# A minibinder against a Kineosporia DUF3455 domain-containing protein

The target, a DUF3455 domain-containing protein from Kineosporia: MKISTRTLRVVVALGLTMTAGLATAGAAQSSAQSSAQSSAQSSAQSSAQSSAQSSAQSSAQSSAEPSAPWSARSPLPAAAQSSARPSSVPANLVPPAGNREVARFRATGVQVYRCTGGAWVFLEPAARLAGFATATHRPVQAVHFRGPSWESLDDGSLVEAASIASSPVEGSIPQLLLRATTTRGDGLFGSVTYVQRLDTTGGVAPVGACADGATQGVAYTAAYRFYAAG

The starting binder, 87 residues long: DIRVTAYFVELSDGRYLLTISIVDEDGDEDVIILYLEGEKIVSVIDDGDYEVVSVRFDDDDKEYVIVRLRDKDGDELEIRVKRRKRR

Co-folded model of the target and the binder:
């Protein structure tokens, strides 16, 4: 079969991405101006977010979804669809008065389980979050991992939080309210007081026998909202 | 004429999250999310337009991972991503 052999190499310099402005010209044969590493801790990607927002966030505007390919079977744009719906938040998941939303995201990733003693035991989440700072609509990205914690890819700030309330969702991990326990840094997450996990799909532990030591990631999506005092 | 952004972070204990966003000239985004134990791919979430061919640490600098992807036409894309350090 025909494998096109065009391989394009992208080199990331020193944690700083050097993009040649974008050779959009016909050299785009899968060429990658991949600035593979952009810890761009800035909101200056609003234009990229506009086009990425039509794909990543496009589901934030309630889409009727006949089109998404494997994501119709697996979760990638579903988180944006979740955030597009003006769903009512269960009352027990509303943060206390005096807290204001500072960011909201769609998340796509896995709940990771490890088999211990013949049973799947939850290990950690691993998810990419895409969304925006609420007051400015500045696009932002984050990553979610054990703690549970969330870290901004734009500015490096981090919050860890612990669940204090839940609301079940059939066939899915529950919706949650979490209270921040630790924050780091002065950026977006550095003053977070509460986190909501809403509109969840998937992520439930596998069923059936498992071999000790096996690890399995189970796809999930969610909307996350972050709050700070004020 | 595609734009690629990627994020590679160690979560804990040799476990990694690697996310890759590829935006074409029409603005359509493809996202690939990998959960790794070392170089082993434990889970892949993708939207189907790219297949992950391989993931390996760069022999010359282990702070980088090299990911090969293949699109629907069989063309391959190789991305070298520096690990973001966590504090």
């Amino acid at each position: 079969m025909k494998i096109s052999t065009r391989t394009l190499r992208v080199v990331v310099a020193l944690g700083l991405t050097m993009t040649a402005g974008l050779a959009t010209a016909g050299a785009a044969q899968s060429s990658a101006q991949s600035s593979a590493q952009s810890s761009a801790q800035s909101s200056a990607q609003s234009s990229a977010q506009s086009s990425a927002q039509s794909s990543a966030q496009s589901s934030a505007q309630s889409s009727a979804e006949p089109s998404a390919p494997w994501s119709a079977r697996s979760p990638l744009p579903a988180a944006a669809q979740s955030s597009a719906r003006p769903s009512s938040v269960p009352a027990n998941l509303v943060p206390p008065a005096g807290n204001r939303e500072v960011a909201r995201f769609r998340a796509t990733g896995v709940q990771v389980y490890r088999c211990t003693g013949g049973a799947w035991v939850f290990l950690e989440p691993a998810a990419r979050l895409a969304g925006f700072a609420t007051a400015t609509h500045r696009p932002v990205q984050a990553v979610h991992f054990r703690g549970p914690s969330w870290e901004s890819l734009d500015d490096g700030s981090l919050v860890e939080a612990a669940s204090i309330a839940s609301s079940p969702v059939e066939g899915s991990i529950p919706q949650l309210l979490l209270r921040a326990t630790t924050t780091r840094g002065d950026g977006l997450f550095g003053s977070v007081t509460y986190v909501q996990r809403l509109d969840t799909t998937g992520g439930v532990a596998p069923v059936g026998a498992c071999a000790d030591g096996a690890t399995q990631g189970v796809a999930y999506t969610a909307a996350y909202r972050f709050y700070a005092a004020g | 004429d595609i734009r690629v952004t990627a994020y590679f972070v160690e979560l804990s204990d040799g476990r990694y999250l690697l996310t890759i966003s590829i935006v074409d000239e029409d603005g359509d985004e493809d996202v690939i999310i990998l959960y790794l134990e070392g170089e082993k791919i434990v889970s892949v979430i993708d939207d189907g337009d790219y297949e992950v061919v391989s993931v390996r640490f760069d022999d010359d600098d282990k702070e980088y991972v090299i990911v090969r992807l293949r699109d629907k036409d069989g063309d391959e894309l190789e991305i070298r991503v520096k690990r973001r350090k966590r504090r």

The binder lays its strands across a target sheet. Its Tyr7, Leu11, Leu17 and Tyr35 cover a largely nonpolar patch that includes the target's Val110, Val112, Ala126, Val143 and Phe145. Charged target residues, among them Arg114, Glu124, Arg128 and Glu151, ring this patch, and the target's N-terminal segment runs along the binder's seventh strand.

Every structure and binding effect described here is inferred by computation, not observed. Each step is compared with the baseline, the best design up to that point.

## The central sheet and its rim

Step 1 brings Y7W and R87D, which are predicted to hurt binding badly. Binder Tyr7, in the first strand, rests on target Val143 and Leu153; the tryptophan keeps Val143 but trades Leu153 for Leu16 and Phe145. At the binder's C-terminus, Asp87 removes a like-charge pairing with target Arg184, yet finds no lasting partner. The binder docks differently, perhaps to accommodate the larger ring.

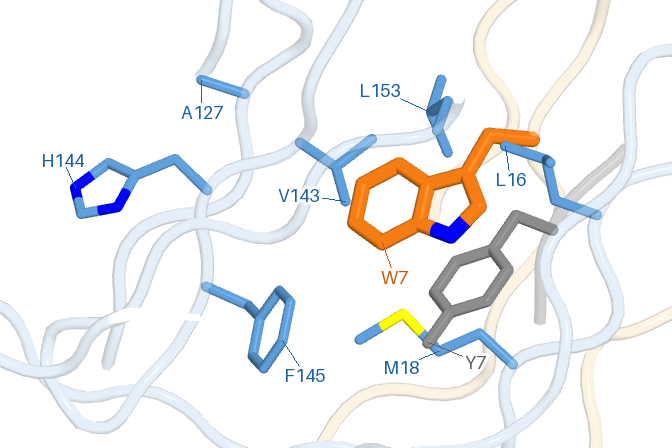
Y7W near target Leu16, Val143, Phe145 and Leu153, with the old side chain gray, the new one orange and target residues blue. Dashes in these pictures mark polar contacts in a single prediction; some don't hold up in repeat predictions, and the text doesn't count them.

In step 2, L17D with E29L likely makes a much looser binder. Leu17, in the binder's second strand, covers target Ala126 and Ala127, whereas aspartate only grazes the area. Position 29 stays out of the interface. The likely cost is placing a short, charged side chain against a nonpolar surface, which poorly replaces the water it sheds.

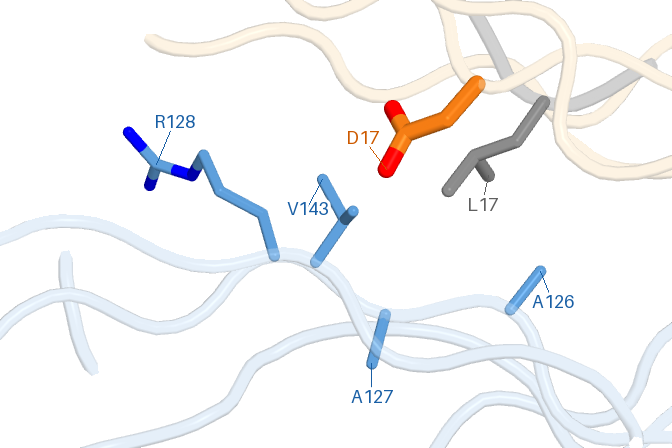
L17D beside target Ala126, Ala127, Arg128 and Val143.

Step 3, V4I with Y35V, is a predicted regression from the baseline. Binder Ile4 picks up target Val10, but the third strand gives up far more. Its Tyr35 spans target Val110, Val112 and Ala126 and hydrogen-bonds to Glu124, while valine hardly reaches Ala126. This site seems to suit a long aromatic with a polar tip.

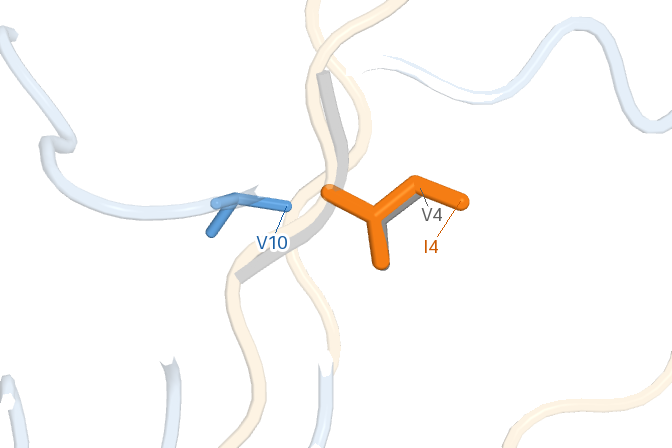
V4I beside target Val10, with the old binder superposed on the new pose.

For step 4, Y64W with R87H, the predicted affinity comes out about even. Trp64, in the binder's sixth strand, settles against target Val12 and Leu14, which tyrosine only brushed. His87 leaves target Arg184 for Gly156 and a backbone hydrogen bond with Glu151. These new contacts bring no net gain, and the starting design remains the baseline.

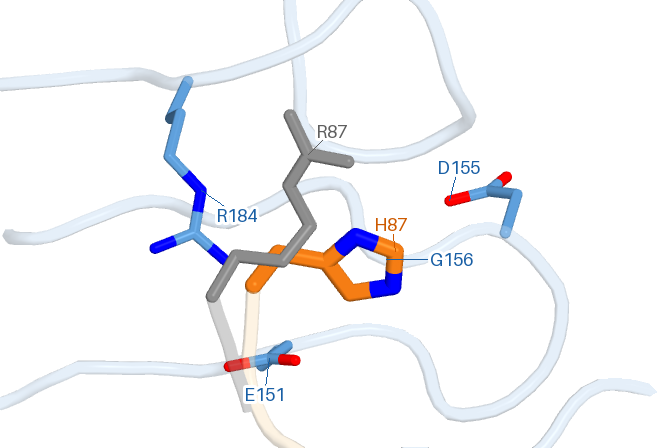
R87H among target Glu151, Gly156 and Arg184, with the old binder superposed on the new pose.

Step 5 introduces V31E and D47E, and they are predicted to help binding. Val31, in the binder's third strand, does little beyond skimming target Leu76, but glutamate forms a salt bridge with target Arg128. Glu47, in a loop, has no consistent partner. The binder moves somewhat, and its Ser12 gains a hydrogen bond to target Glu124. The salt bridge is the most plausible source of the gain, although the substitutions are not separated. Both enter the baseline.

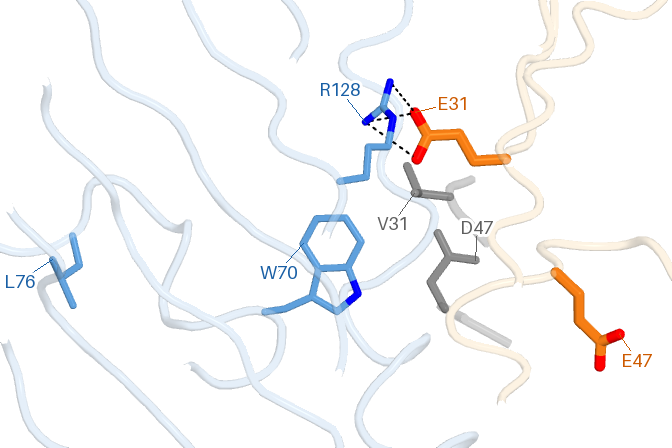
V31E and D47E, with target Trp70, Leu76 and Arg128.

## The flanking strands

In step 6, L77F with E78D likely loosens binding. In the baseline's seventh strand, Leu77 leans on target Arg9, and the backbone of Glu78 pairs with target Arg9 and Val11. Neither replacement holds a contact, and the binder adopts another orientation. Aspartate is a poor strand former, which may undermine the pairing.

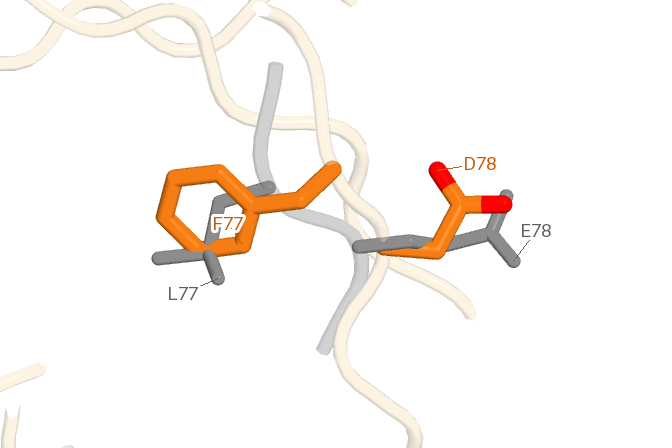
L77F and E78D, with the old binder superposed on the new pose and no target residue close enough to draw.

Step 7, R3T with I45L, registers as a modelled setback. Binder position 3 loses only a glancing contact with target Thr19. Ile45, in the fourth strand, lies along target Thr108, Gly109 and Val110; leucine keeps just Gly109 and turns to Ala219. The two are isomers, so any cost here probably reflects shape or strand preference.

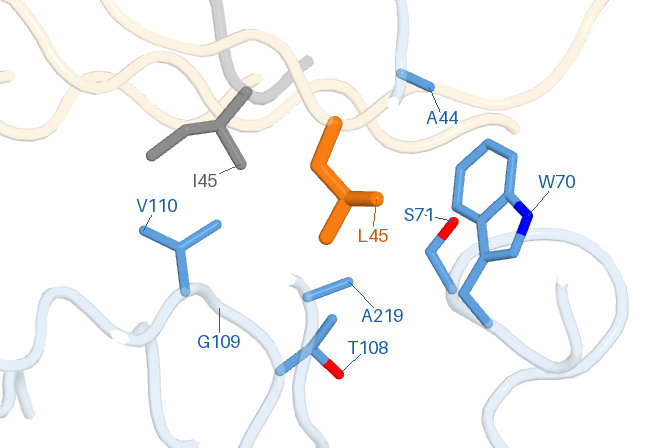
I45L near target Thr108, Gly109, Val110 and Ala219.

With L17V and E76P in step 8, the computed affinity falls far behind the baseline. Binder Leu17 now reaches target Ala126, Ala127, Arg128 and Val143, but valine retains only Ala126. Binder Glu76 makes backbone hydrogen bonds with target Thr7 and Arg9; proline, lacking an amide hydrogen, merely rests against Leu8. Binder Tyr35 also loses its bond to target Glu124. Either substitution could be responsible, though both valine and aspartate suggest that position 17 needs leucine's nonpolar reach.

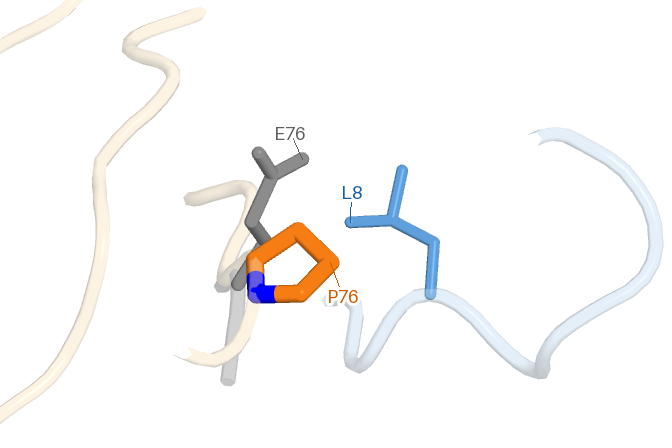
E76P beside target Leu8, with the old binder superposed on the new pose.

Step 9 tries T5K and S21Q, which are expected to strengthen binding. Binder Lys5 lies against target Thr17, as threonine did. In the binder's second strand, Ser21 has no regular partner, while the longer glutamine hydrogen-bonds to target Gln141. As the binder resettles, its Ile2 meets target Ala20, its Ala6 pairs with the backbone of target Gly15, and its Arg15 forms a salt bridge with target Glu124, though its Arg86 loses one with Glu151. The gain may owe as much to this adjustment as to the glutamine. Both substitutions are carried forward.

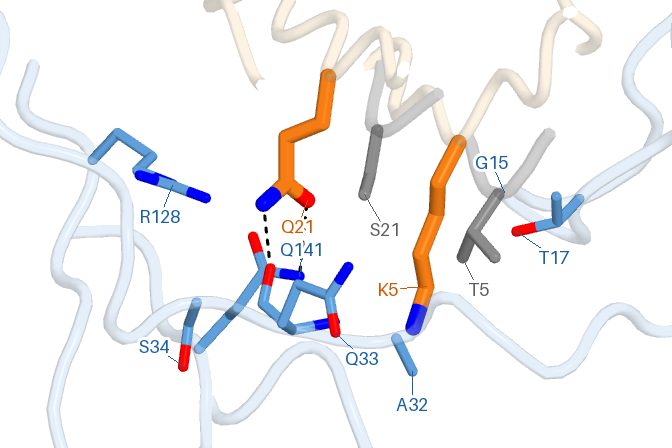
T5K and S21Q, with target Gly15, Thr17, Arg128 and Gln141.

## Along the target's N-terminal segment

In step 10, I45V with R80Y likely gives a far weaker binder. Binder Val45, shorter than isoleucine, loses target Val110. In the seventh strand, Arg80 scarcely meets target Val11 and Val12, whereas tyrosine lies against Arg9 and Val11 and pairs its backbone with Val10 and Val12. Meanwhile, binder Ile2 and Val4 lose their backbone bonds to target Ala20 and Met18.

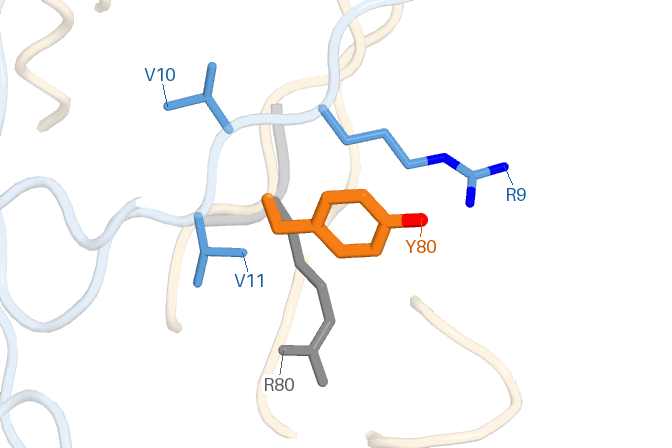
R80Y beside target Arg9, Val10 and Val11, with the old binder superposed on the new pose.

Step 11, E51N with R80Y, is a large predicted regression. Binder position 51, in the fifth strand, is out of contact before and after. Tyr80 engages the target as it did in step 10, while binder Ile2 slips off target Ala20 and binder Glu37 loses its salt bridge with target Arg114.

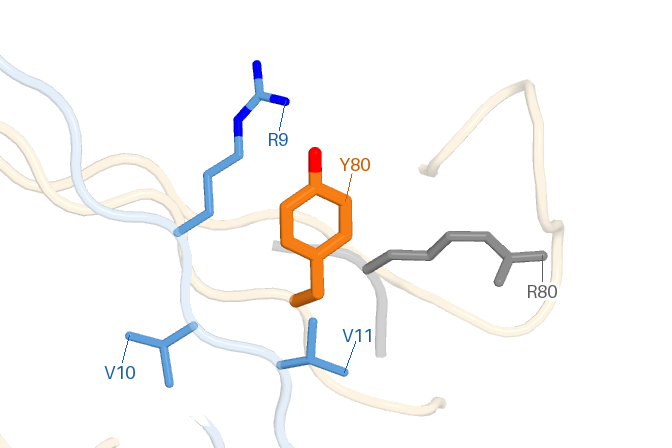
R80Y beside target Arg9, Val10 and Val11.

The modelled affinity in step 12, R80Y with V81T, comes out well behind. Binder Thr81 just skims target Val12, where valine had no stable contact. Tyr80 repeats its interactions, and the backbone bonds of binder Ile2 and Val4 disappear again.

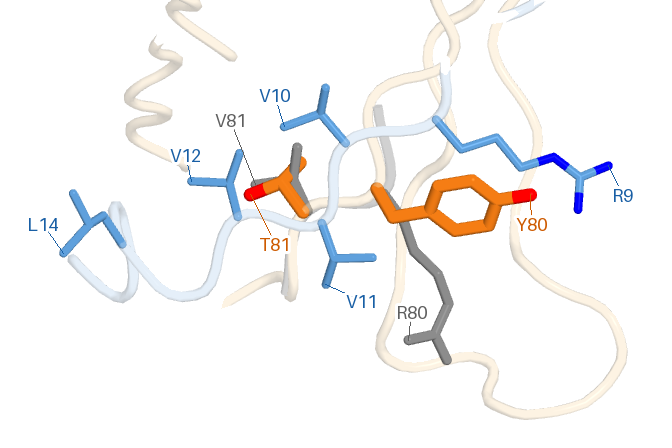
R80Y and V81T along target Arg9 to Val12 and Leu14, with the old binder superposed on the new pose.

Step 13 combines S43E and R80Y, and the pair is predicted to weaken binding severely. Binder position 43 stays marginal near target Gly217 as either serine or glutamate, and the same exchange of Ile2 and Val4 contacts for Tyr80 contacts recurs. R80Y is never tested alone, but it is the common factor in four large losses. It may draw the target's N-terminal segment into an arrangement that suits the rest of the interface poorly.

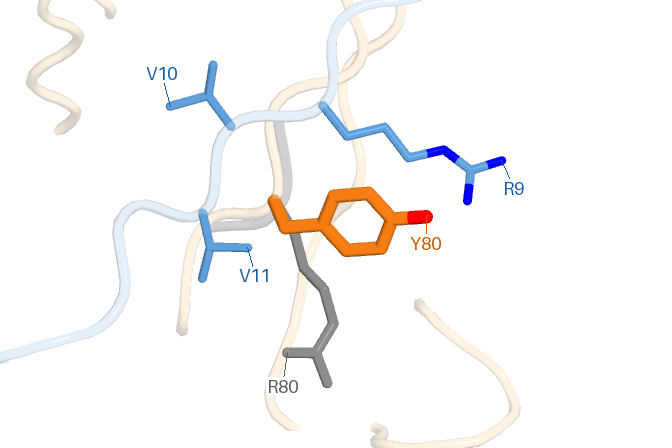
R80Y with target Arg9, Val10 and Val11, the old binder superposed on the new pose.

In step 14, V44A with E78K likely leaves the binder much looser. Binder position 44 does not engage the target in either form. Binder Glu78 lightly contacts target Leu8, Arg9 and Val10; lysine loses these, and the Ile2 and Val4 backbone bonds go too. Repulsion from Arg9 or a destabilized fourth strand could contribute, but the contacts alone do not explain so large a drop.

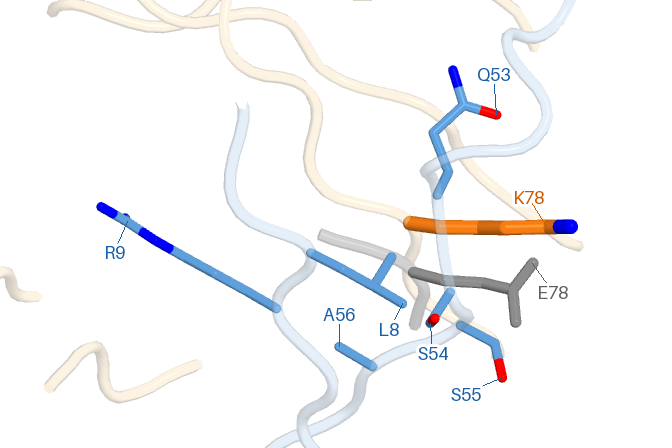
E78K near target Leu8, Arg9 and Gln53 to Ala56.

Step 15, D75Q with E76Q, shows essentially no predicted change, so the baseline stands. Binder position 75 remains loosely associated with target Arg6, and position 76 exchanges a backbone bond with target Leu8 for contact with Thr7. The Ile2 and Val4 backbone bonds vanish here as well, so their loss cannot by itself account for the preceding declines.

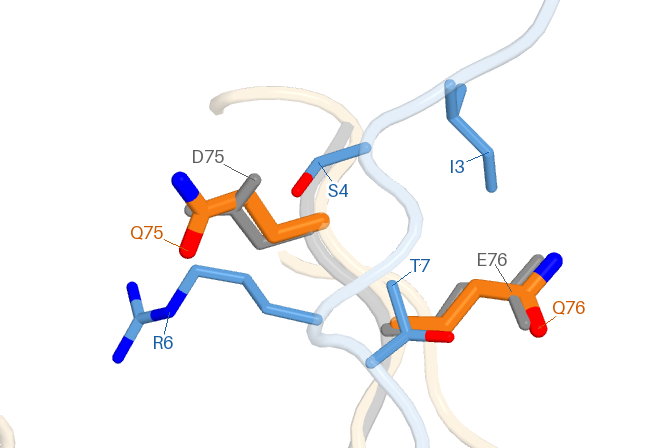
D75Q and E76Q near target Ser4, Arg6 and Thr7, with the old binder superposed on the new pose.

## The rim at target Arg114 and Glu124

For step 16, R15Y with D46Q, the expected affinity lands far below the baseline. Binder Arg15 sits close to the like-charged target Arg114, but it also lies against Leu123 and forms a salt bridge with Glu124. Tyrosine gives up both for a hydrogen bond to Arg114, and the binder's first strand loses contacts with target Gly15 and Val143. Position 46 remains uninvolved. The salt bridge appears to be worth more than relief from the repulsion.

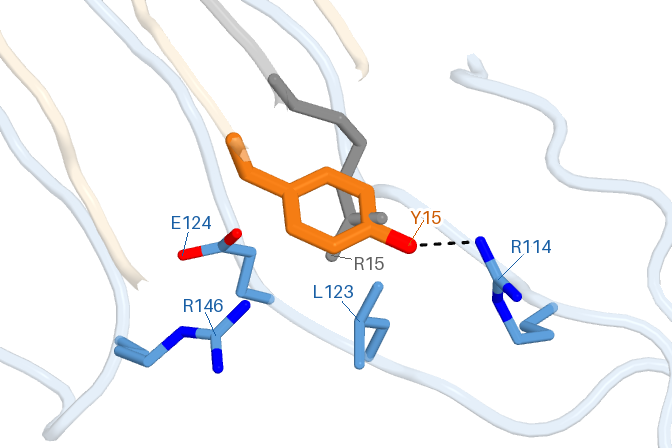
R15Y among target Arg114, Leu123, Glu124 and Arg146.

## What this target asks of a binder

The best design comes from step 9 and carries T5K, S21Q, V31E and D47E. It is predicted to bind far better than the start, with a confidently modelled interface.

Its sequence: DIRVKAYFVELSDGRYLLTIQIVDEDGDEDEIILYLEGEKIVSVIDEGDYEVVSVRFDDDDKEYVIVRLRDKDGDELEIRVKRRKRR

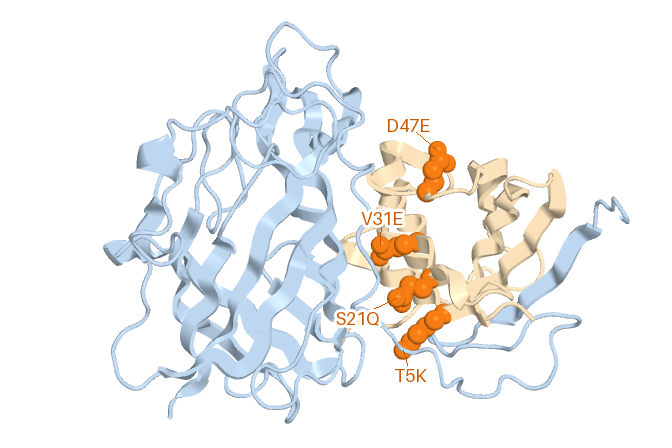
The final complex, with the target pale blue, the binder pale orange and the side chains that differ from the start as orange spheres.

The predictions favor a closely fitted nonpolar center, with the caveat that every substitution was tested in a pair. Binder Leu17 covers target Ala126 to Arg128 and Val143, Tyr35 spans Val110 and Val112 while bonding to Glu124, and Ile45 follows Thr108 to Val110. Binder Tyr7 and Leu11 extend the surface to target Leu153 and Phe145.

At the rim, they favor long polar side chains with complementary partners: binder Glu31 with target Arg128, Glu37 with Arg114, Arg15 with Glu124, Arg84 with Glu151, and Gln21 with Gln141. Backbone pairing with the target's N-terminal segment accompanies these contacts, though its details can vary.

The predictions argue against shortening binder residues 17, 35 or 45, and against leucine at 45, tryptophan at 7, tyrosine at 15 or 80, proline at 76, and aspartate or lysine at 78. Extra local contact, as with Tyr80, is no assurance of a better interface overall.